The starting design is a nanobody of 117 residues, modelled against a bacterial polymer-forming cytoskeletal protein. It lies across strands and loops near the target's C-terminus, using all three CDRs and part of its framework. The structures and rankings here are computed, and no affinity has been measured.

Target: MANTTIGSSIVIEGEITSQEAVVVQGTVKGKIETSQSVFVENSATVEADVTGESVEVSGNVTGNVDAQTRVEIKAEGSMVGDVKSPRILIADGARYKGSIDMGQ

Starting nanobody: QVQLQESGGGLVQAGGSLRLSCKASGIILSSAQVTWYRQAPGKERELVALIVGKTGAYTVDSVKGRFTISRDNVQNTVYLEMNNLKPEDTAVYYCNAFDFSGERDYWGQGTQVTVSS

Backbone model:
Amino acid sequence: MANTTIGSSIVIEGEITSQEAVVVQGTVKGKIETSQSVFVENSATVEADVTGESVEVSGNVTGNVDAQTRVEIKAEGSMVGDVKSPRILIADGARYKGSIDMGQ
Amino acid sequence: QVQLQESGGGLVQAGGSLRLSCKASGIILSSAQVTWYRQAPGKERELVALIVGKTGAYTVDSVKGRFTISRDNVQNTVYLEMNNLKPEDTAVYYCNAFDFSGERDYWGQGTQVTVSS
């Protein structure tokens, strides 16, 4: 199982386009787009629009999230922005502010 | 055994109001995420509102300001208060409870809401 990991000391400003899962532990500003899952881990700061098959937020996200199947904001996660997904889970303890849409 | 039972649907004129209820047994709704979905004929099921924890109540933009989700912990029941109903709200409404510890969904059988013009 291949994935792309952005380590905790890395800062990216730009667009990430992938066909693999993307695991973010560091900082990304701009855009993340993949055909697979995106994992925003506890240490991560994402100021970007995120598109994936599924998106899991344990760190901090500011931006819009568009997932084909599922968005989950874990108890330790924080997100500001709009969520578009047929399935949205917001764990007790998660901080979320924005609009929710199941898409089109 | 977990059971969810929706009620409160029916036929209503446009502009009217209904309150849907989702009463649960076998699961404590205050410890779950409870989500109302709806499905109109020939369309995919869509999320309408969800409630989790003490203060986490959310509605989709298309019903924001018209629908309110709430929970009565004593009755173990989640409500969807629907005001200013429109024909576009016509659908079967389903209650879903997601148990985070077991990572399992539970579904009710649905209740029909029909809004006439």

Numbering runs sequentially along each chain rather than following an antibody scheme. The binder's Gln33, in CDR1, hydrogen-bonds to the backbone of target Ile88 and Ile90. CDR2 and framework residues cover target Ile88, Ile90, Tyr96 and Ile100. In CDR3, Phe98 rests on target Leu89, Phe100 meets target Ala91, and Asp105 forms a salt bridge with target Arg87. All substitutions are in the binder.

## Mutant 1

How does F98Y, in CDR3, compare with the starting design?

Prediction: It ranks better and is carried forward. Like phenylalanine, Tyr98 lies against target Leu89. The hydroxyl may suit the polar surroundings while the ring preserves the packing, but no new contact explains the gain.

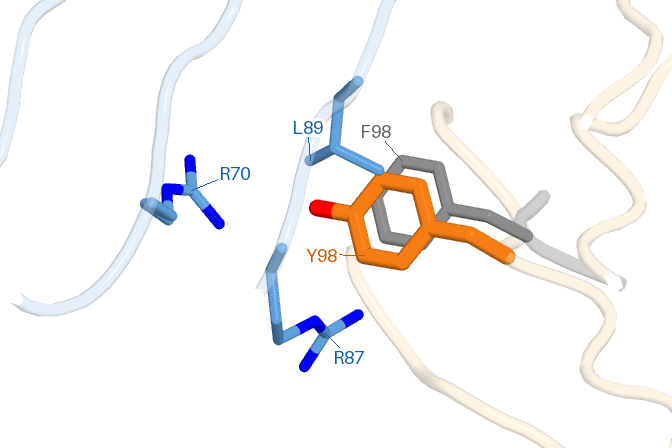
F98Y beside target Arg70, Arg87 and Leu89, with the old side chain gray, the new one orange and target residues blue. These views use one predicted model apiece and draw its polar contacts as dashes; the text counts only contacts that most of the models share.

## Mutant 2

What happens when CDR2 receives G53N + T55V + Y58F?

Prediction: The modelled interaction gets stronger, making this the best design so far. Val55 packs against target Ile90, where threonine had no steady contact. Phe58 loses Ile90 but keeps target Tyr96 and Ile100, while Asn53, like glycine, only grazes target Asp92. Elsewhere, binder Phe100 reaches target Leu89, and binder Asp61 comes near the like-charged target Asp101. Shedding two hydroxyls may suit this nonpolar patch, though no single substitution can be credited.

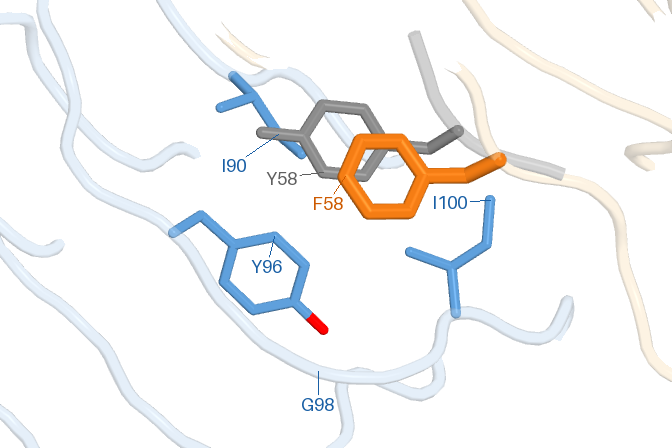
Y58F with target Ile90, Tyr96, Gly98 and Ile100.

## Mutant 3

How does S30R + Q33M + N53H, spanning CDR1 and CDR2, fare?

Prediction: It ranks worse. Met33 touches target Leu89 and Ile90 but cannot make glutamine's hydrogen bonds to the target backbone, a plausible cause of the loss. His53 settles against target Asp92 as binder Val52 leaves it. Position 30 still has no steady partner.

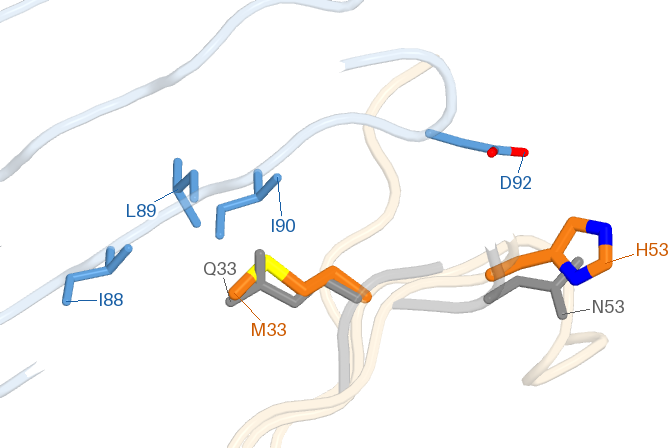
Q33M and N53H with target Ile88, Leu89, Ile90 and Asp92.

## Mutant 4

What is the effect of K54R + V55T + S101R, in CDR2 and CDR3?

Prediction: The ranking is about the same, and mutant 2 stays the best design so far. Arg54 keeps lysine's contacts with target Asp92 and adds a salt bridge. Thr55 stays on target Ile90 and hydrogen-bonds to the backbone of target Ala94. Position 101 remains without a steady contact. The new polar bonds may only repay the cost of displacing water.

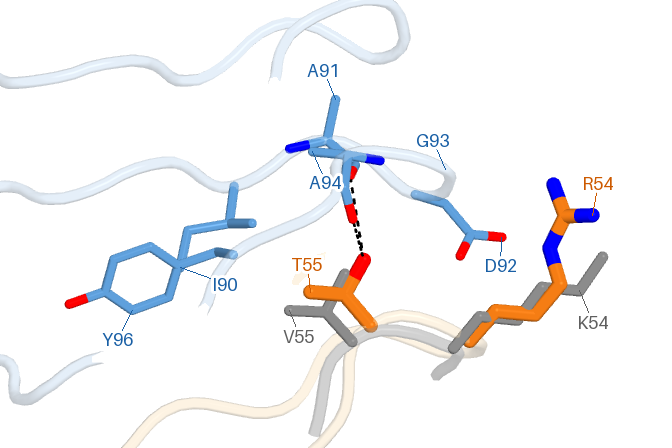
V55T and K54R with target Ile90, Asp92 and Ala94.

## Mutant 5

What does S30T do in CDR1?

Prediction: There is essentially no change in rank, and it is not kept. Serine has no steady partner and threonine only brushes target Asp92, so the extra methyl probably has little to act on.

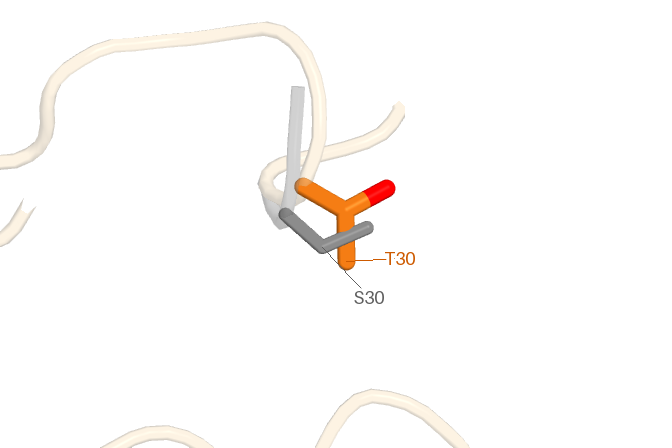
S30T, with no target residue close enough to draw.

## Mutant 6

Where does L50T + K54R + T59E, all in CDR2, rank?

Prediction: It ranks far worse, and the binder adopts a different pose. Leu50 packs between target Ile88 and Ile100, whereas Thr50 meets target Met102. Arg54 leaves target Asp92 for Ile90 and the backbone of Ala91 and Ala94, and Glu59 loses threonine's faint contact with target Ile100. Since K54R also appears in the neutral mutant 4, removing leucine's hydrophobic bulk is a likelier cause, although it is not tested alone.

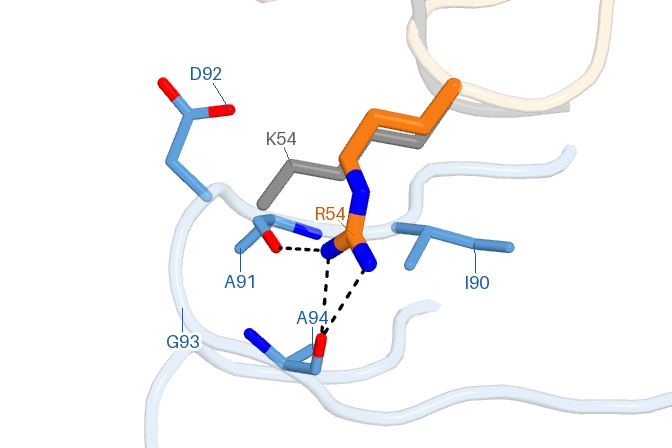
K54R with target Ile90, Ala91, Asp92 and Ala94, the old binder laid onto the new pose.

## Mutant 7

How does the design respond to Y98E in CDR3?

Prediction: The result is a large predicted loss, with no reliable binding pose. Tyr98 covers target Leu89, and a small charged carboxylate is probably a poor substitute for a ring on that nonpolar side chain.

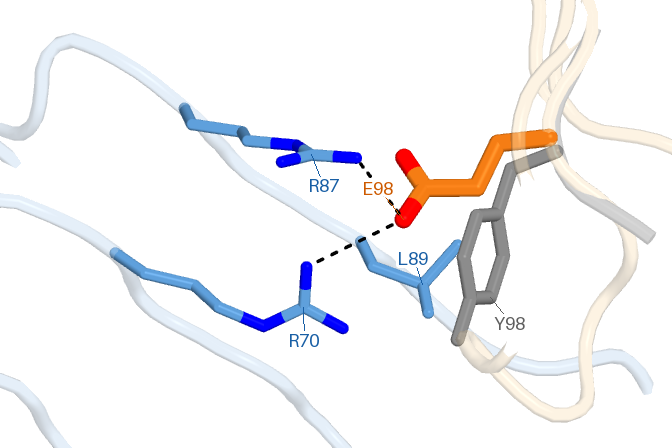
Y98E with target Arg70, Arg87 and Leu89.

## Mutant 8

What follows from F100L in CDR3?

Prediction: The modelled interaction gets weaker. Phe100 spans target Leu89, Ile90 and Ala91, but leucine reaches only Ala91. Both are hydrophobic, so the ring's breadth seems to matter.

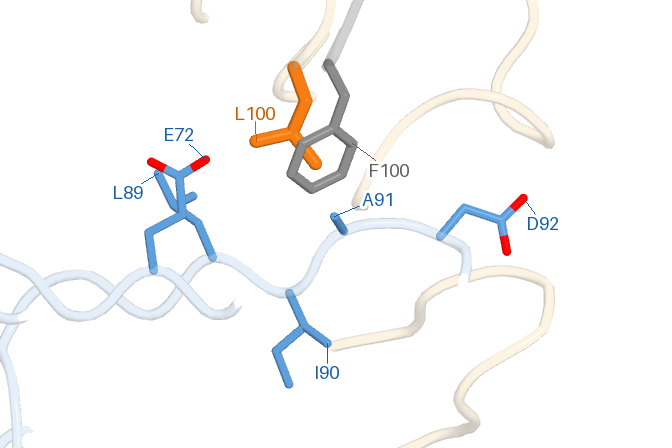
F100L with target Leu89, Ile90 and Ala91.

## Mutant 9

How does V55F + Y98L + D105N, across CDR2 and CDR3, compare?

Prediction: It ranks far worse, and the binder cannot be placed with confidence. The substitutions enlarge the residue on target Ile90, remove the ring on target Leu89 and neutralize the partner of target Arg87. Any of these could contribute.

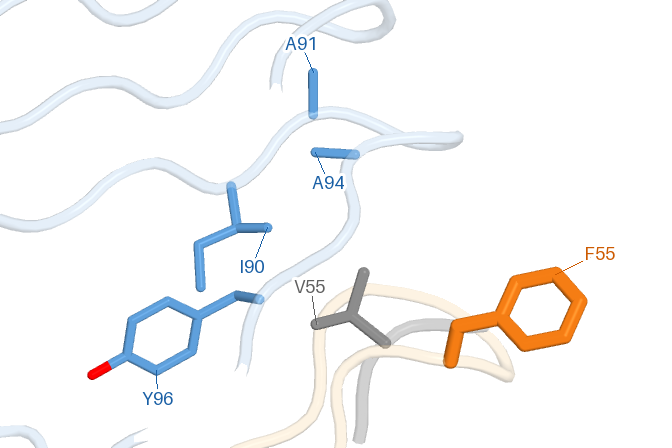
V55F with target Ile90, Ala91, Ala94 and Tyr96.

## Mutant 10

What does F100G do in CDR3?

Prediction: It brings a large predicted loss. Of phenylalanine's three target partners, glycine retains only a slight touch on Ala91. Binder Val52, Val55 and Val60 also lose contacts, and a new hydrogen bond from Tyr98 to target Glu72 does not compensate. The ring at 100 may help seat the wider interface.

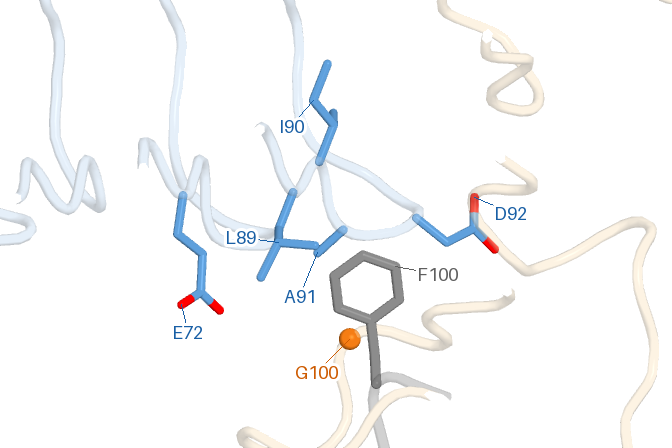
F100G with target Glu72, Leu89, Ile90 and Ala91.

## Mutant 11

What is the outcome of T59N in CDR2?

Prediction: It ranks worse. Both residues make only glancing contact with target Ile100, so the contacts do not explain the drop.

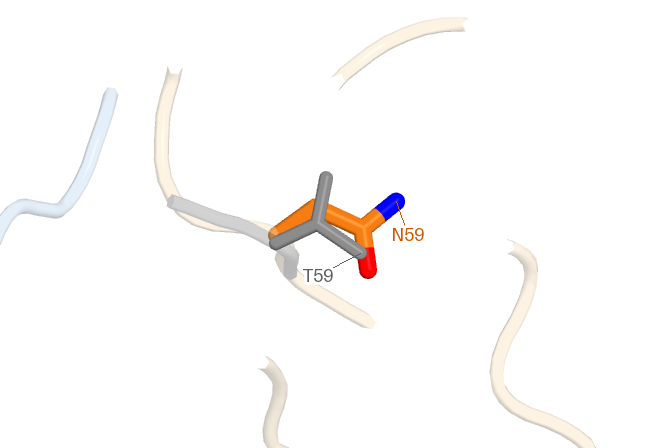
T59N, with no target residue within drawing range.

## Mutant 12

How does CDR3 take Y98N + F100I + D105I?

Prediction: The modelled interaction gets much weaker, leaving no dependable pose. Both rings on target Leu89 are gone, as is the charge that pairs with target Arg87. Their separate costs cannot be distinguished here.

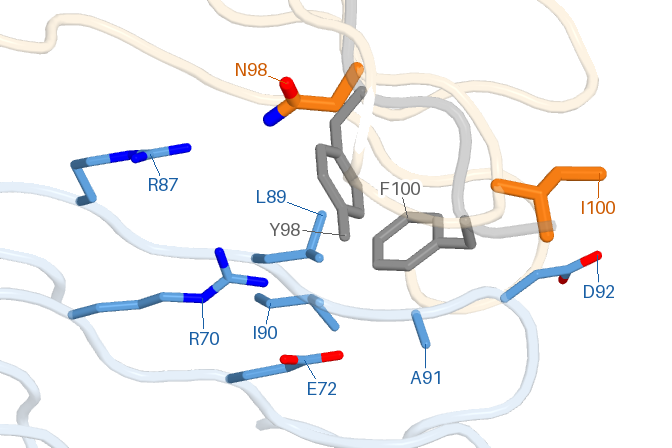
F100I and Y98N with target Arg87, Leu89, Ile90 and Ala91.

## Mutant 13

Where does V52T + T59E + F100W, in CDR2 and CDR3, rank?

Prediction: It is a predicted gain and replaces mutant 2 as the best design so far. Trp100 covers target Leu89, Ile90 and Ala91, as phenylalanine does. Thr52 keeps target Ile90 but releases Asp92, which binder Asn53 now packs against and hydrogen-bonds to. Binder Val55 adds target Ala94, while position 59 still only skims target Ile100. The broader ring and the closer fit of CDR2 could both help, but neither is isolated.

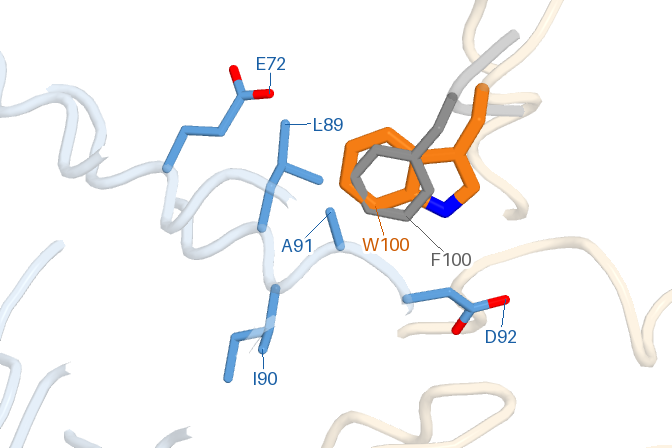
F100W with target Leu89, Ile90, Ala91 and Asp92.

## Mutant 14

What happens with T52N + F58W + Y98E, again in CDR2 and CDR3?

Prediction: It ranks far worse, and its placement is uncertain. The substitutions alter Thr52 on target Ile90, Phe58 on target Ile90, Tyr96 and Ile100, and Tyr98 on target Leu89. Y98E alone has a similar effect in mutant 7, so little can be inferred about the other two.

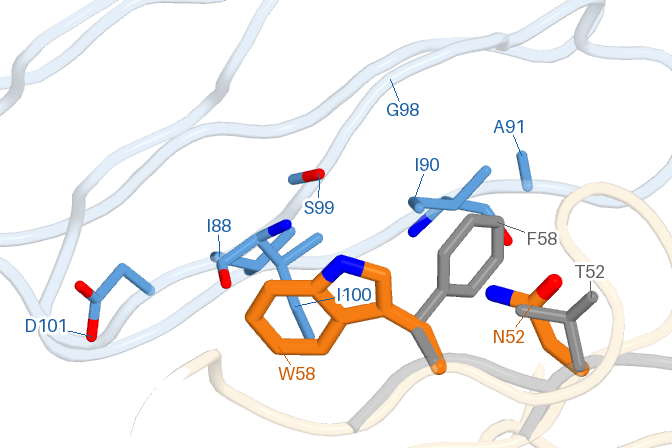
F58W and T52N with target Ile88, Ile90 and Ile100, the mutant laid onto the earlier design's pose.

## Mutant 15

How does Y98M fare in CDR3?

Prediction: The modelled interaction is much weaker. Met98 still touches target Leu89, but the pose shifts. Binder Leu47 leaves target Ile88, and target Met102 trades binder Glu46 and Leu47 for Tyr37 and Arg45. Binder Glu44 also approaches the like-charged target Asp101. A flexible hydrophobic chain apparently cannot position the binder as a flat ring does.

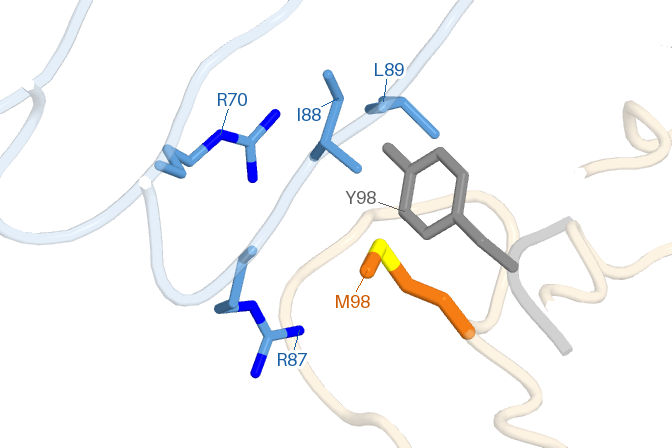
Y98M with target Arg70, Arg87, Ile88 and Leu89.

## Mutant 16

What comes of T52S + N53Y + Y98T, in CDR2 and CDR3?

Prediction: A large predicted loss follows, with no trustworthy pose. Serine trims the side chain on target Ile90, tyrosine replaces the amide bonded to target Asp92, and threonine removes a ring from target Leu89. The last fits the pattern at position 98, though all three may contribute.

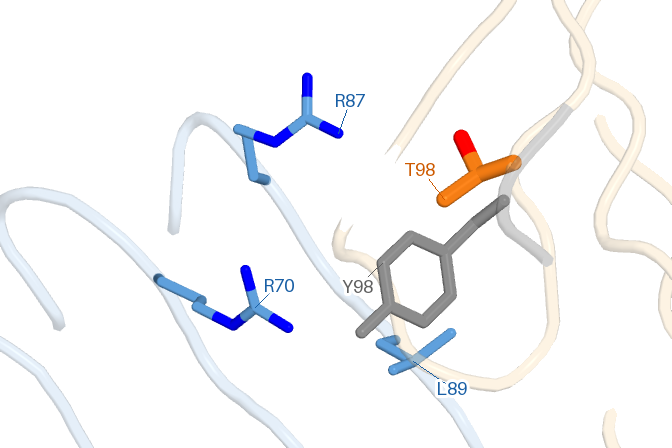
Y98T with target Arg70, Arg87 and Leu89.

## The final design

Mutant 13 is the best overall, ranking far better than the start with a confidently modelled interface. It carries V52T + G53N + T55V + Y58F + T59E + F98Y + F100W.

Final nanobody: QVQLQESGGGLVQAGGSLRLSCKASGIILSSAQVTWYRQAPGKERELVALITNKVGAFEVDSVKGRFTISRDNVQNTVYLEMNNLKPEDTAVYYCNAYDWSGERDYWGQGTQVTVSS

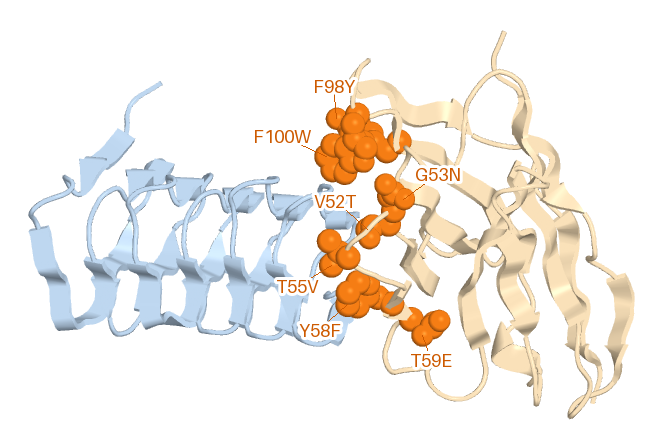
The final complex, with the target pale blue, the binder pale orange and side chains that differ from the start as orange spheres.

## What this target wants

The predictions favor two aromatic rings in CDR3. At binder position 98, over target Leu89, tyrosine ranks above phenylalanine, and every mutant without a ring there ranks far worse. At 100, phenylalanine or tryptophan spans target Leu89 to Ala91, while leucine and glycine lose ground.

The favored designs also cover target Ile88, Ile90, Tyr96 and Ile100 with the binder's nonpolar Leu47, Leu50, Val55 and Phe58. Their polar anchors are Gln33 on the target backbone, Asn53 and Lys54 at target Asp92, and Asp105 at target Arg87. These assignments are less certain, since none is tested by a single substitution.

The predictions argue against losing either ring or placing asparagine at 59, and more tentatively against shrinking Leu50 or removing the polar groups of Gln33 and Asp105. Extra polar bonds do not by themselves guarantee a predicted gain.